# Substitutions in a minibinder against a thiazole biosynthesis enzyme

The target is the 4-methyl-5-thiazole monophosphate biosynthesis enzyme from Hexamitinae.

Target sequence: MANVLMYLYEGCEPVESLGTVDILRRCGATVTMYGHTDIIKMAHGIQVKADTTTLPSDLLDCIVLPGGMGWKNLQQDPQAKQLTKQYIDAGKIVAAICAAPSVALGYWGYLDGIKATCYPGAETIGLQKATFVEDRVVVDGQFVTSRGPGTALEFGLEIARQLKLDAESVMKATLIK

Starting binder sequence: EDEDEDEDEEEKEEKIVKRYLKGMLKFLKQLVEEYRYYENQGKSEEEVYKIVGKEFVDMAELYLEALEKELEELRAQ

A model of the two together, with the target as the first chain:
């Protein structure tokens, strides 16, 4: 059974986070929405109750880093940086979307030589040492990156594929594409 | 002097600055849409400018830090 950590933070993008959670759960993943606080104030006035304010004691199969105008809360979060490094070192799937591939993963130095994408224009910030491409969803080894809210459902489906879940049935049932 | 192998240093810097400005301008559209969202929610103009202005400064600082680093690397060559 696949277990996914969705790393929520103040100002994260609701479609990128919740859309990904919804798709992954439809595919059969157990998705834990983590937040520093019980209620996460996302972008655009949306609030959600986190599943937990305590990180799982063991690493899960995948960590997901959504973007959003609150990106600085992710970039400057030492727990997020260190936890992501732990997922990388353990060979787990690391997924990021929108600005997060650049302002977090790349900024932290985790994407050197890796093929990745991000929100248009953000690549100059942190993907200078990556191989930047403009595909809607990019997989390179353990990394899955995508571009923004409009690619969030495809991003979720690709994460499911990397977790060896049946994304194709969900894609058809949800009319994606 | 050796212009085909190296662009004029001034031209190289201009290309780098232009690339960063293009990136930043794509985010400005999002800020305008966010301003309109808060305005439609009934926030005062003062409150909206405070929120959007802070977001602009944070984004601008990130782009400027990245730009300065790339220019320093160019000049060190």
């Amino acid at each position: 059974m696949a277990n996914v950590l969705m790393y929520l933070y103040e100002g994260c993008e609701p479609v990128e986070s919740l859309g990904t959670v919804d798709i992954l759960r439809r595919c059969g993943a157990t998705v834990t929405m983590y937040g520093h606080t019980d209620i996460i104030k996302m972008a655009h006035g949306i609030q959600v109750k986190a599943d937990t304010t305590t990180l799982p004691s063991d690493l899960l199969d995948c960590i997901v880093l959504p973007g959003g105008m609150g990106w600085k809360n992710l970039q400057q979060d030492p727990q997020a940086k260190q936890l992501t490094k732990q997922y990388i070192d353990a060979g787990k799937i690391v997924a990021a979307i929108c600005a997060a591939p650049s302002v977090a993963l790349g900024y932290w130095g985790y994407l050197d030589g890796i093929k990745a994408t991000c929100y248009p224009g953000a690549e100059t910030i942190g993907l200078q040492k990556a191989t930047f491409v403009e595909d809607r969803v990019v997989v390179d080894g353990q990394f899955v990156t995508s571009r923004g809210p409009g690619t969030a459902l495809e991003f979720g489906l690709e994460i499911a594929r990397q977790l060896k879940l049946d994304a194709e049935s969900v894609m058809k049932a949800t009319l994606i594409k | 002097e050796d212009e085909d192998e190296d662009e004029d240093e001034e031209e190289k810097e201009e290309k780098i600055v232009k690339r960063y400005l293009k990136g930043m301008l794509k985010f400005l559209k999002q800020l305008v849409e966010e301003y309109r969202y808060y305005e439609n929610q009934g926030k005062s103009e003062e409150e909206v400018y405070k929120i959007v202005g802070k977001e602009f400064v944070d984004m601008a600082e990130l782009y400027l830090e990245a730009l300065e680093k790339e220019l320093e690397e160019l000049r060190a060559q």

All structures here are computed, and each outcome reflects a prediction about the interface rather than a measured affinity.

## 1. D58V/E65L

The first candidate carries D58V/E65L in the binder's second helix, and the modelled interface deteriorates. Two acidic side chains become hydrophobic, but neither design is placed reliably on the target, so contacts cannot explain the loss. The starting sequence remains the baseline.

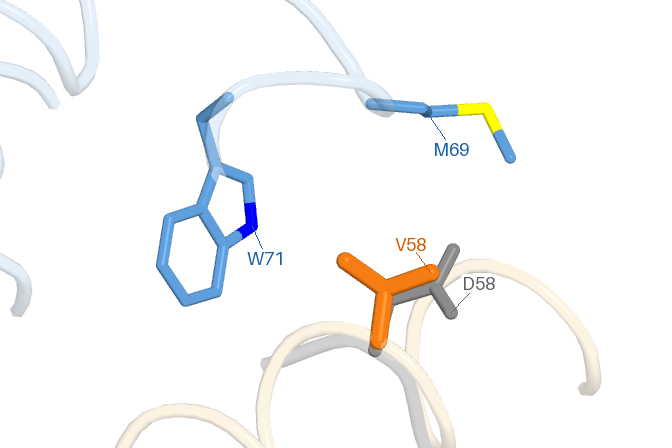
D58V near target M69 and W71, with the old binder laid onto the new pose, the old side chain in gray, the new in orange and target residues in blue. Only one of the repeated predictions is pictured each time, with dashes for its possible hydrogen bonds; the text goes by what most predictions agree on, which may be fewer bonds.

## 2. R19M

With R19M, in the binder's first helix, the prediction is essentially unchanged. Methionine keeps a long, flexible side chain while removing the charge, but the binding mode stays uncertain. The baseline retains R19.

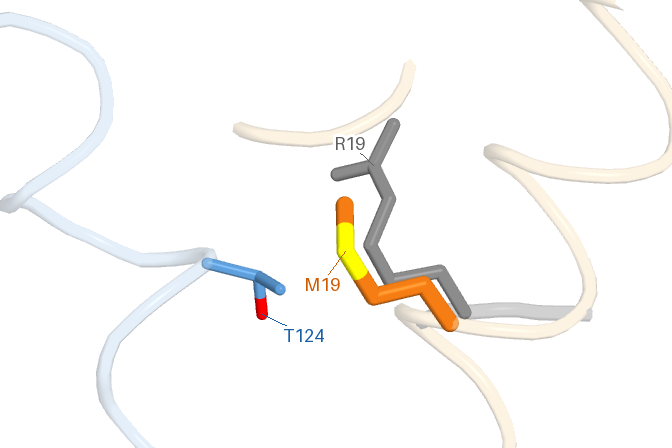
R19M beside target T124.

## 3. E65I

E65I is computed to be unfavorable. There is still no dependable pose to interpret, although both candidates with a hydrophobic residue at binder position 65 have fallen behind. The glutamate stays.

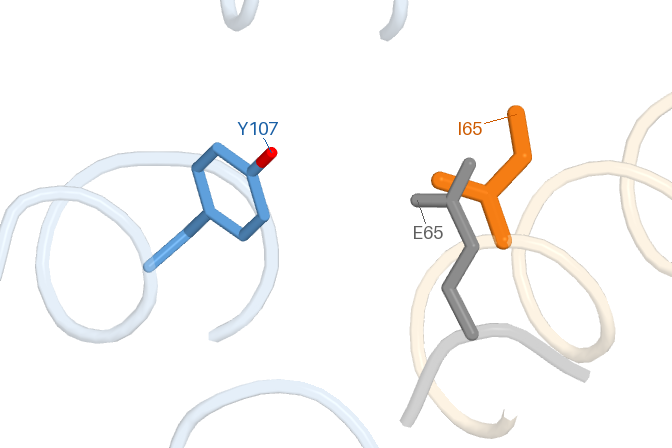
E65I beside target Y107.

## 4. F27W

F27W leaves the modelled interface about where it was. The larger aromatic ring on the first helix does not settle the binder into a trustworthy position, and the substitution is set aside.

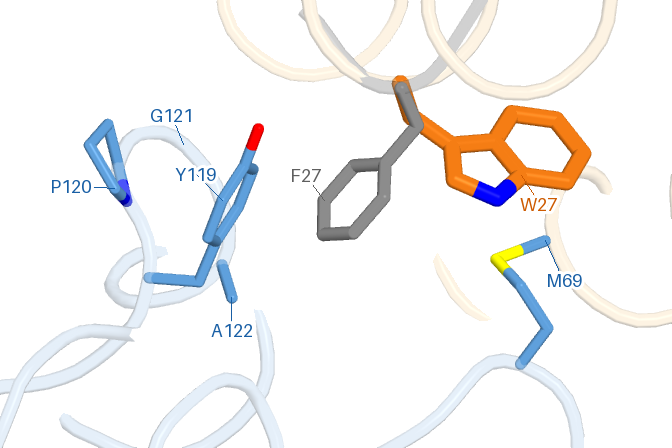
F27W with target M69, Y119, P120, G121 and A122.

## 5. K26I

The modelled interface improves with K26I. Where the lysine design had no reliable placement, the isoleucine on the first helix now rests against P120 in a target loop. A compact hydrocarbon plausibly suits the nonpolar proline ring better than a flexible, charged side chain does. This candidate becomes the baseline.

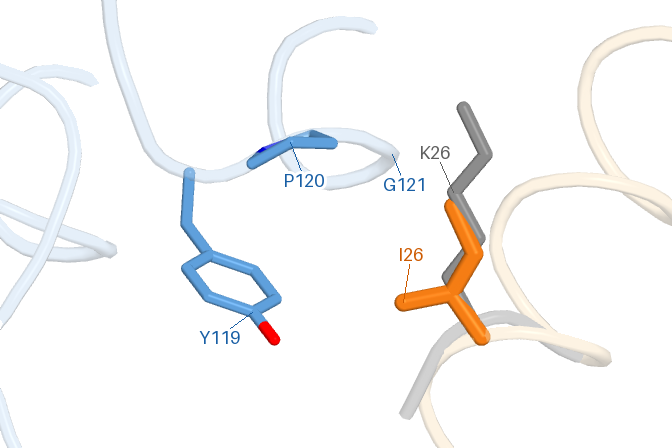
K26I with target Y119, P120 and G121.

## 6. Y20H/E70Q

Y20H/E70Q changes a residue in each binder helix and is computed to be favorable. Binder Y20 lay against target T124 and formed hydrogen bonds to its backbone and to target Q128; histidine keeps only the packing. At binder position 70, neutral glutamine preserves glutamate's hydrogen bond to Q128 and also packs against it.

Elsewhere, binder Y37 gains a hydrogen bond to the backbone of target G45, and binder D58 meets target W71. The benefit cannot be assigned to either substitution alone, and both are carried forward.

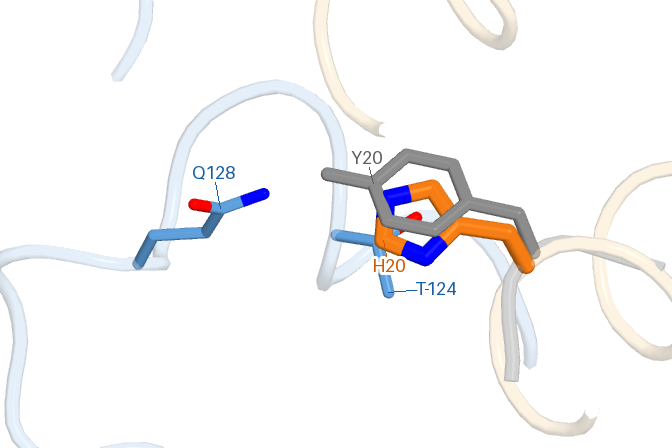
Y20H with target T124 and Q128.

## 7. R19K/F27W

Under R19K/F27W, the modelled interface improves. Binder K19 still lies against target E123 and T124, though arginine's salt bridge to E123 is gone. Binder F27 had no consistent partner, whereas tryptophan reaches target W71, A99, V103 and A122.

The broad indole ring appears to fill a hydrophobic site, but this paired change cannot establish its share of the gain. F27W made no difference in candidate 4, so any benefit probably depends on the surrounding sequence. Both substitutions enter the baseline.

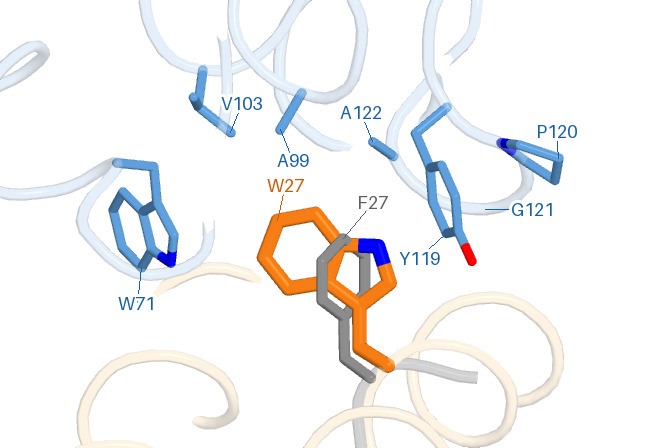
F27W with target W71, A99, V103, Y119, P120, G121 and A122.

## 8. Q70L

Q70L makes the modelled interface deteriorate. Leucine still touches target Q128 but cannot reproduce glutamine's hydrogen bond. That suggests this loop residue needs a polar partner as well as something to lean on. The baseline keeps Q70.

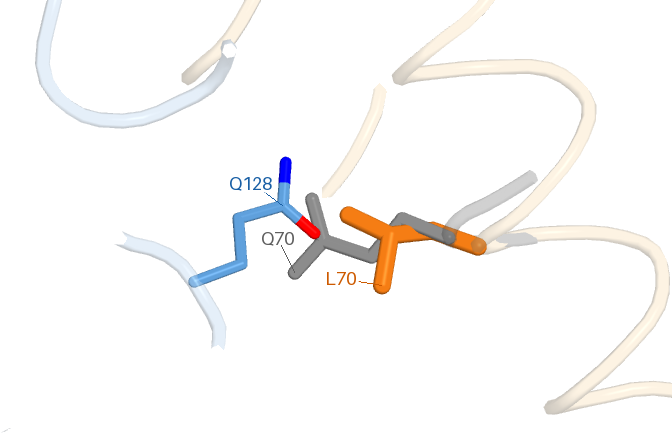
Q70L beside target Q128.

## 9. Y63F

Removing a hydroxyl from the second helix through Y63F is computed to be favorable. The tyrosine packed against target I125 and hydrogen-bonded to the backbone of target G121. Phenylalanine gives up that bond and packs against both residues, while binder L62 loses contact with target Y107.

A buried hydroxyl must repay the cost of leaving water, and this one may not have done so. F63 joins the baseline.

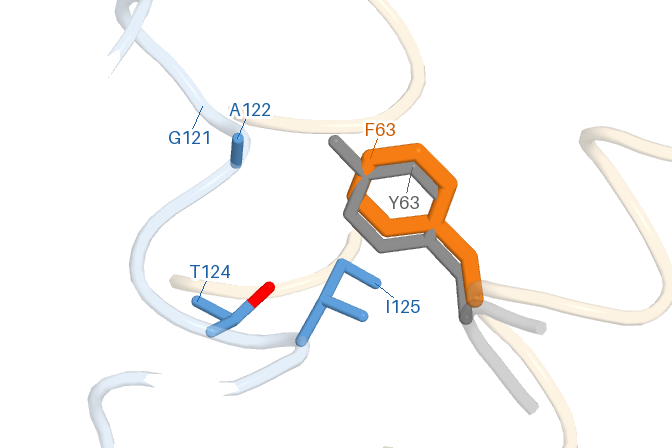
Y63F with target G121, A122, T124 and I125.

## 10. G23T

G23T is computed to be strongly unfavorable. The glycine on the binder's first helix only grazes target G121, and with threonine the complex can no longer be placed with confidence. The likely reason is space: glycine allows a close approach that a branched side chain obstructs. G23 is retained.

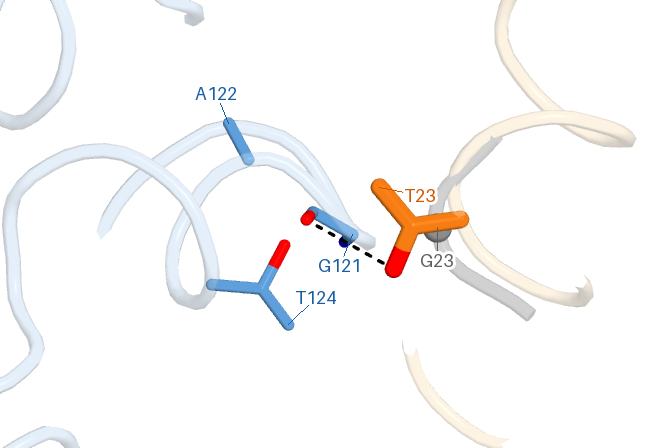
G23T with target G121, A122 and T124.

## 11. H20R

With H20R, the modelled interface deteriorates sharply. Histidine sat against target T124, whereas the arginine candidate has no reliable pose. Both tyrosine and histidine made that contact, so a ring may fit better than a long, charged chain, though no new contacts are available to confirm this. The baseline is unchanged.

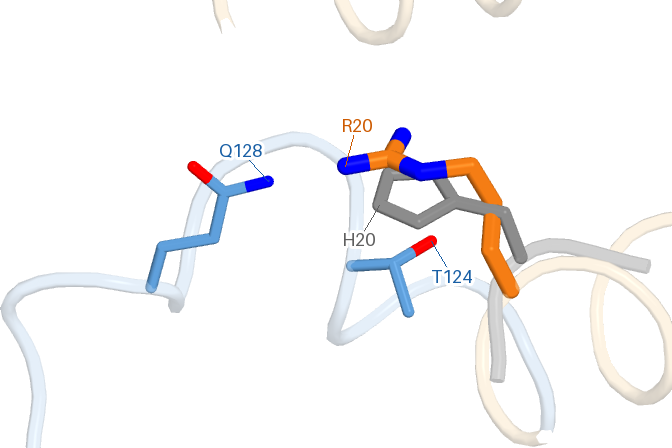
H20R with target T124 and Q128, the variant laid onto the earlier design's pose.

## 12. E55M

E55M improves the modelled interface. The glutamate on the binder's second helix hardly reached target M69, but methionine packs against it. Two flexible, nonpolar side chains can adapt to one another without burying a charge, which probably accounts for the gain. M55 is carried forward.

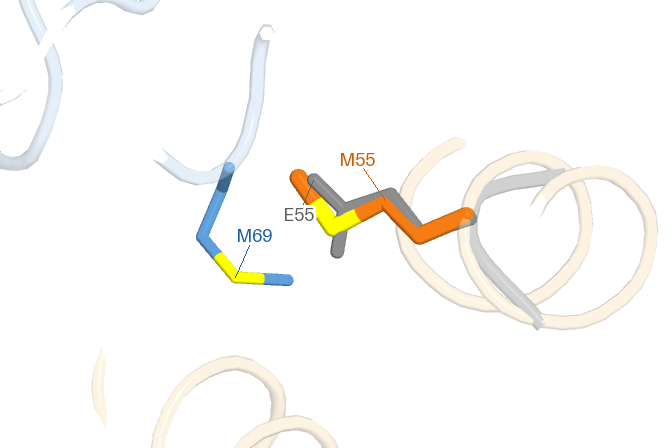
E55M beside target M69.

## 13. G23T

G23T, now on the baseline containing M55, again causes a large deterioration in the modelled interface. This time a pose is available: glycine's faint contact gives way to threonine packing against target G121 and hydrogen-bonding to target T124. Binder W27 also reaches target I125, and binder E61 forms a salt bridge with target K72.

These additions do not explain the loss. Crowding remains a plausible cause, and a gain in contacts need not mean a better fit. The glycine stays.

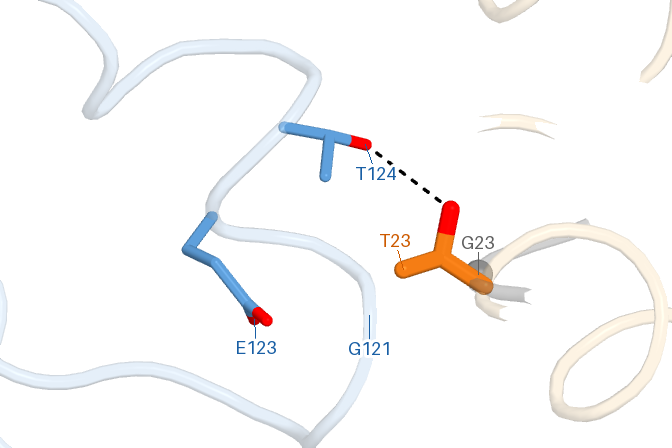
G23T with target G121, E123 and T124.

## 14. W27F

The reversion W27F is computed to be unfavorable. In this baseline, tryptophan packs against target W71, A99, Y119 and A122 and donates a hydrogen bond to the backbone of target P120. Phenylalanine, smaller and lacking the ring NH, keeps only A122. New contacts from binder L62 to target V103 and Y107 do not compensate.

This candidate isolates position 27 and supports a real contribution from tryptophan in the present sequence. W27 remains.

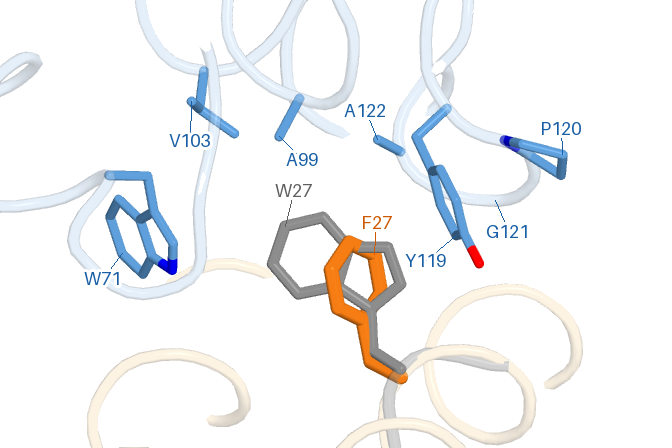
W27F with target W71, A99, V103, Y119, P120, G121 and A122.

## 15. Q30T

The modelled interface holds steady with Q30T. Glutamine on the first helix both packs against target Y119 and hydrogen-bonds to it, while the shorter threonine keeps just the bond. The extra packing seems dispensable, but with nothing gained the baseline keeps Q30.

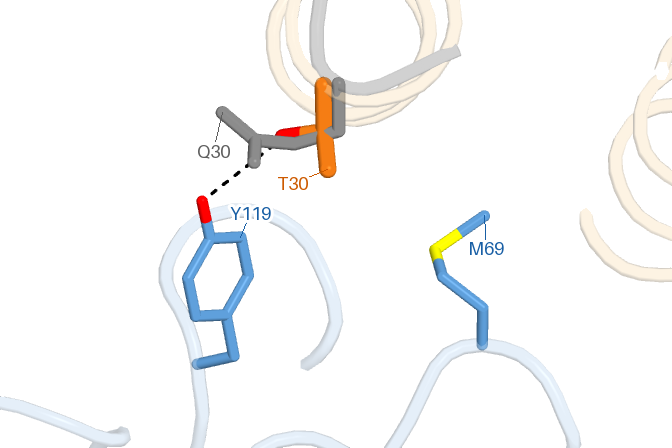
Q30T with target M69 and Y119.

## 16. Q70N

Q70N is computed to be roughly neutral. The shorter amide still packs against target Q128, but its hydrogen bond moves from that residue to the backbone of target T124. Binder E61 also gains a salt bridge with target K72. Set beside Q70L, this suggests that having a hydrogen bond here matters more than which partner provides it. Q70 stays in the baseline.

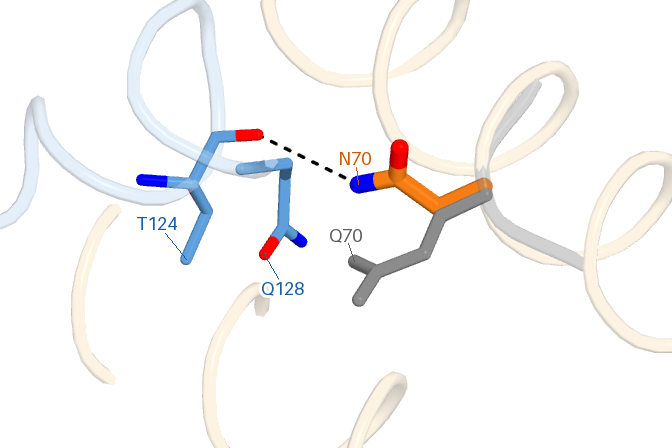
Q70N with target T124 and Q128.

## 17. E7L

E7L brings no appreciable change to the modelled interface. The position lies in the binder's acidic N-terminal stretch, where neither glutamate nor leucine makes a lasting contact with the target. The substitution is not kept.

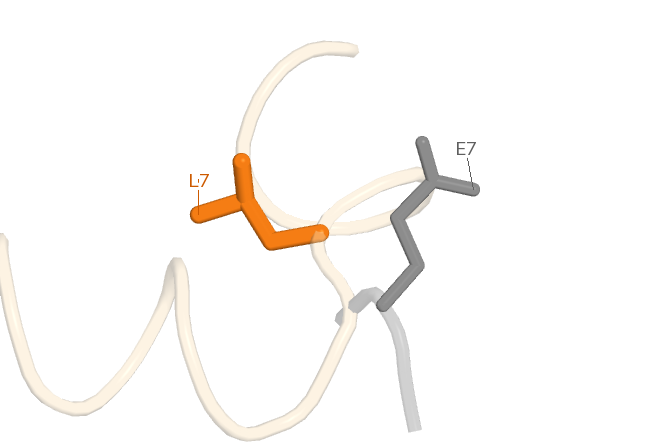
E7L, with the old binder laid onto the new pose and no target residue near enough to draw.

## The resulting design

The best design is candidate 12, which carries R19K/Y20H/K26I/F27W/E55M/Y63F/E70Q. Its modelled interface is confident and far better than that of the starting sequence.

Final binder sequence: EDEDEDEDEEEKEEKIVKKHLKGMLIWLKQLVEEYRYYENQGKSEEEVYKIVGKMFVDMAELFLEALEKQLEELRAQ

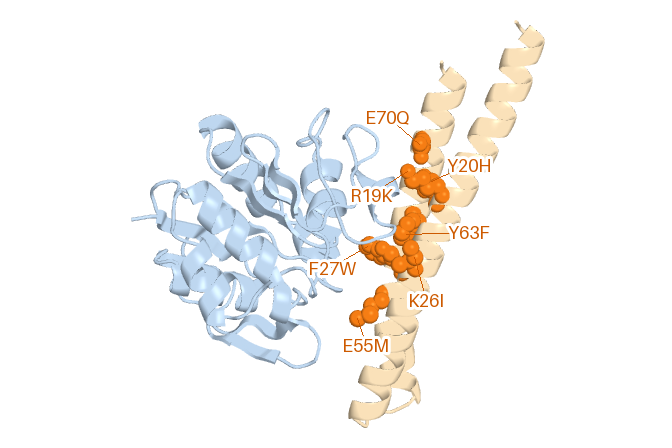
The whole final complex, with the target in pale blue, the binder in pale orange and the side chains that differ from the start as orange spheres.

## What this target wants from a binder

The predictions favor a hydrophobic center supplied by both binder helices. Tryptophan at binder position 27 reaches among target W71, A99, Y119 and A122 and hydrogen-bonds to the P120 backbone. Around it, the favored pairings are binder I26 with target P120, binder M55 with target M69, and binder F63 with target G121 and I125. Binder L62 and A66 also cover target I125, though neither was varied.

Near target G121 and T124, the predictions favor a close fit, with glycine at binder position 23 and a ring such as histidine at 20. Binder K19 also rests on T124, but its separate value is unknown.

Polar side chains complete the modelled interface. Glutamine or threonine at binder position 30 serves target Y119, and glutamine or asparagine at 70 serves the region around target Q128. In the final model, binder E34 and Y37 hydrogen-bond to the target loop at H44 and G45, binder D58 forms a salt bridge with target K72, and binder E65 hydrogen-bonds to target Y107. Binder K54 sits near the like charge of target K72, a possible liability that remains untested.

The predictions argue against threonine at binder position 23, arginine at 20, a smaller ring at 27 and leucine at 70. Hydrophobic replacements at 65 also look unpromising, although that evidence comes from designs without a reliable pose.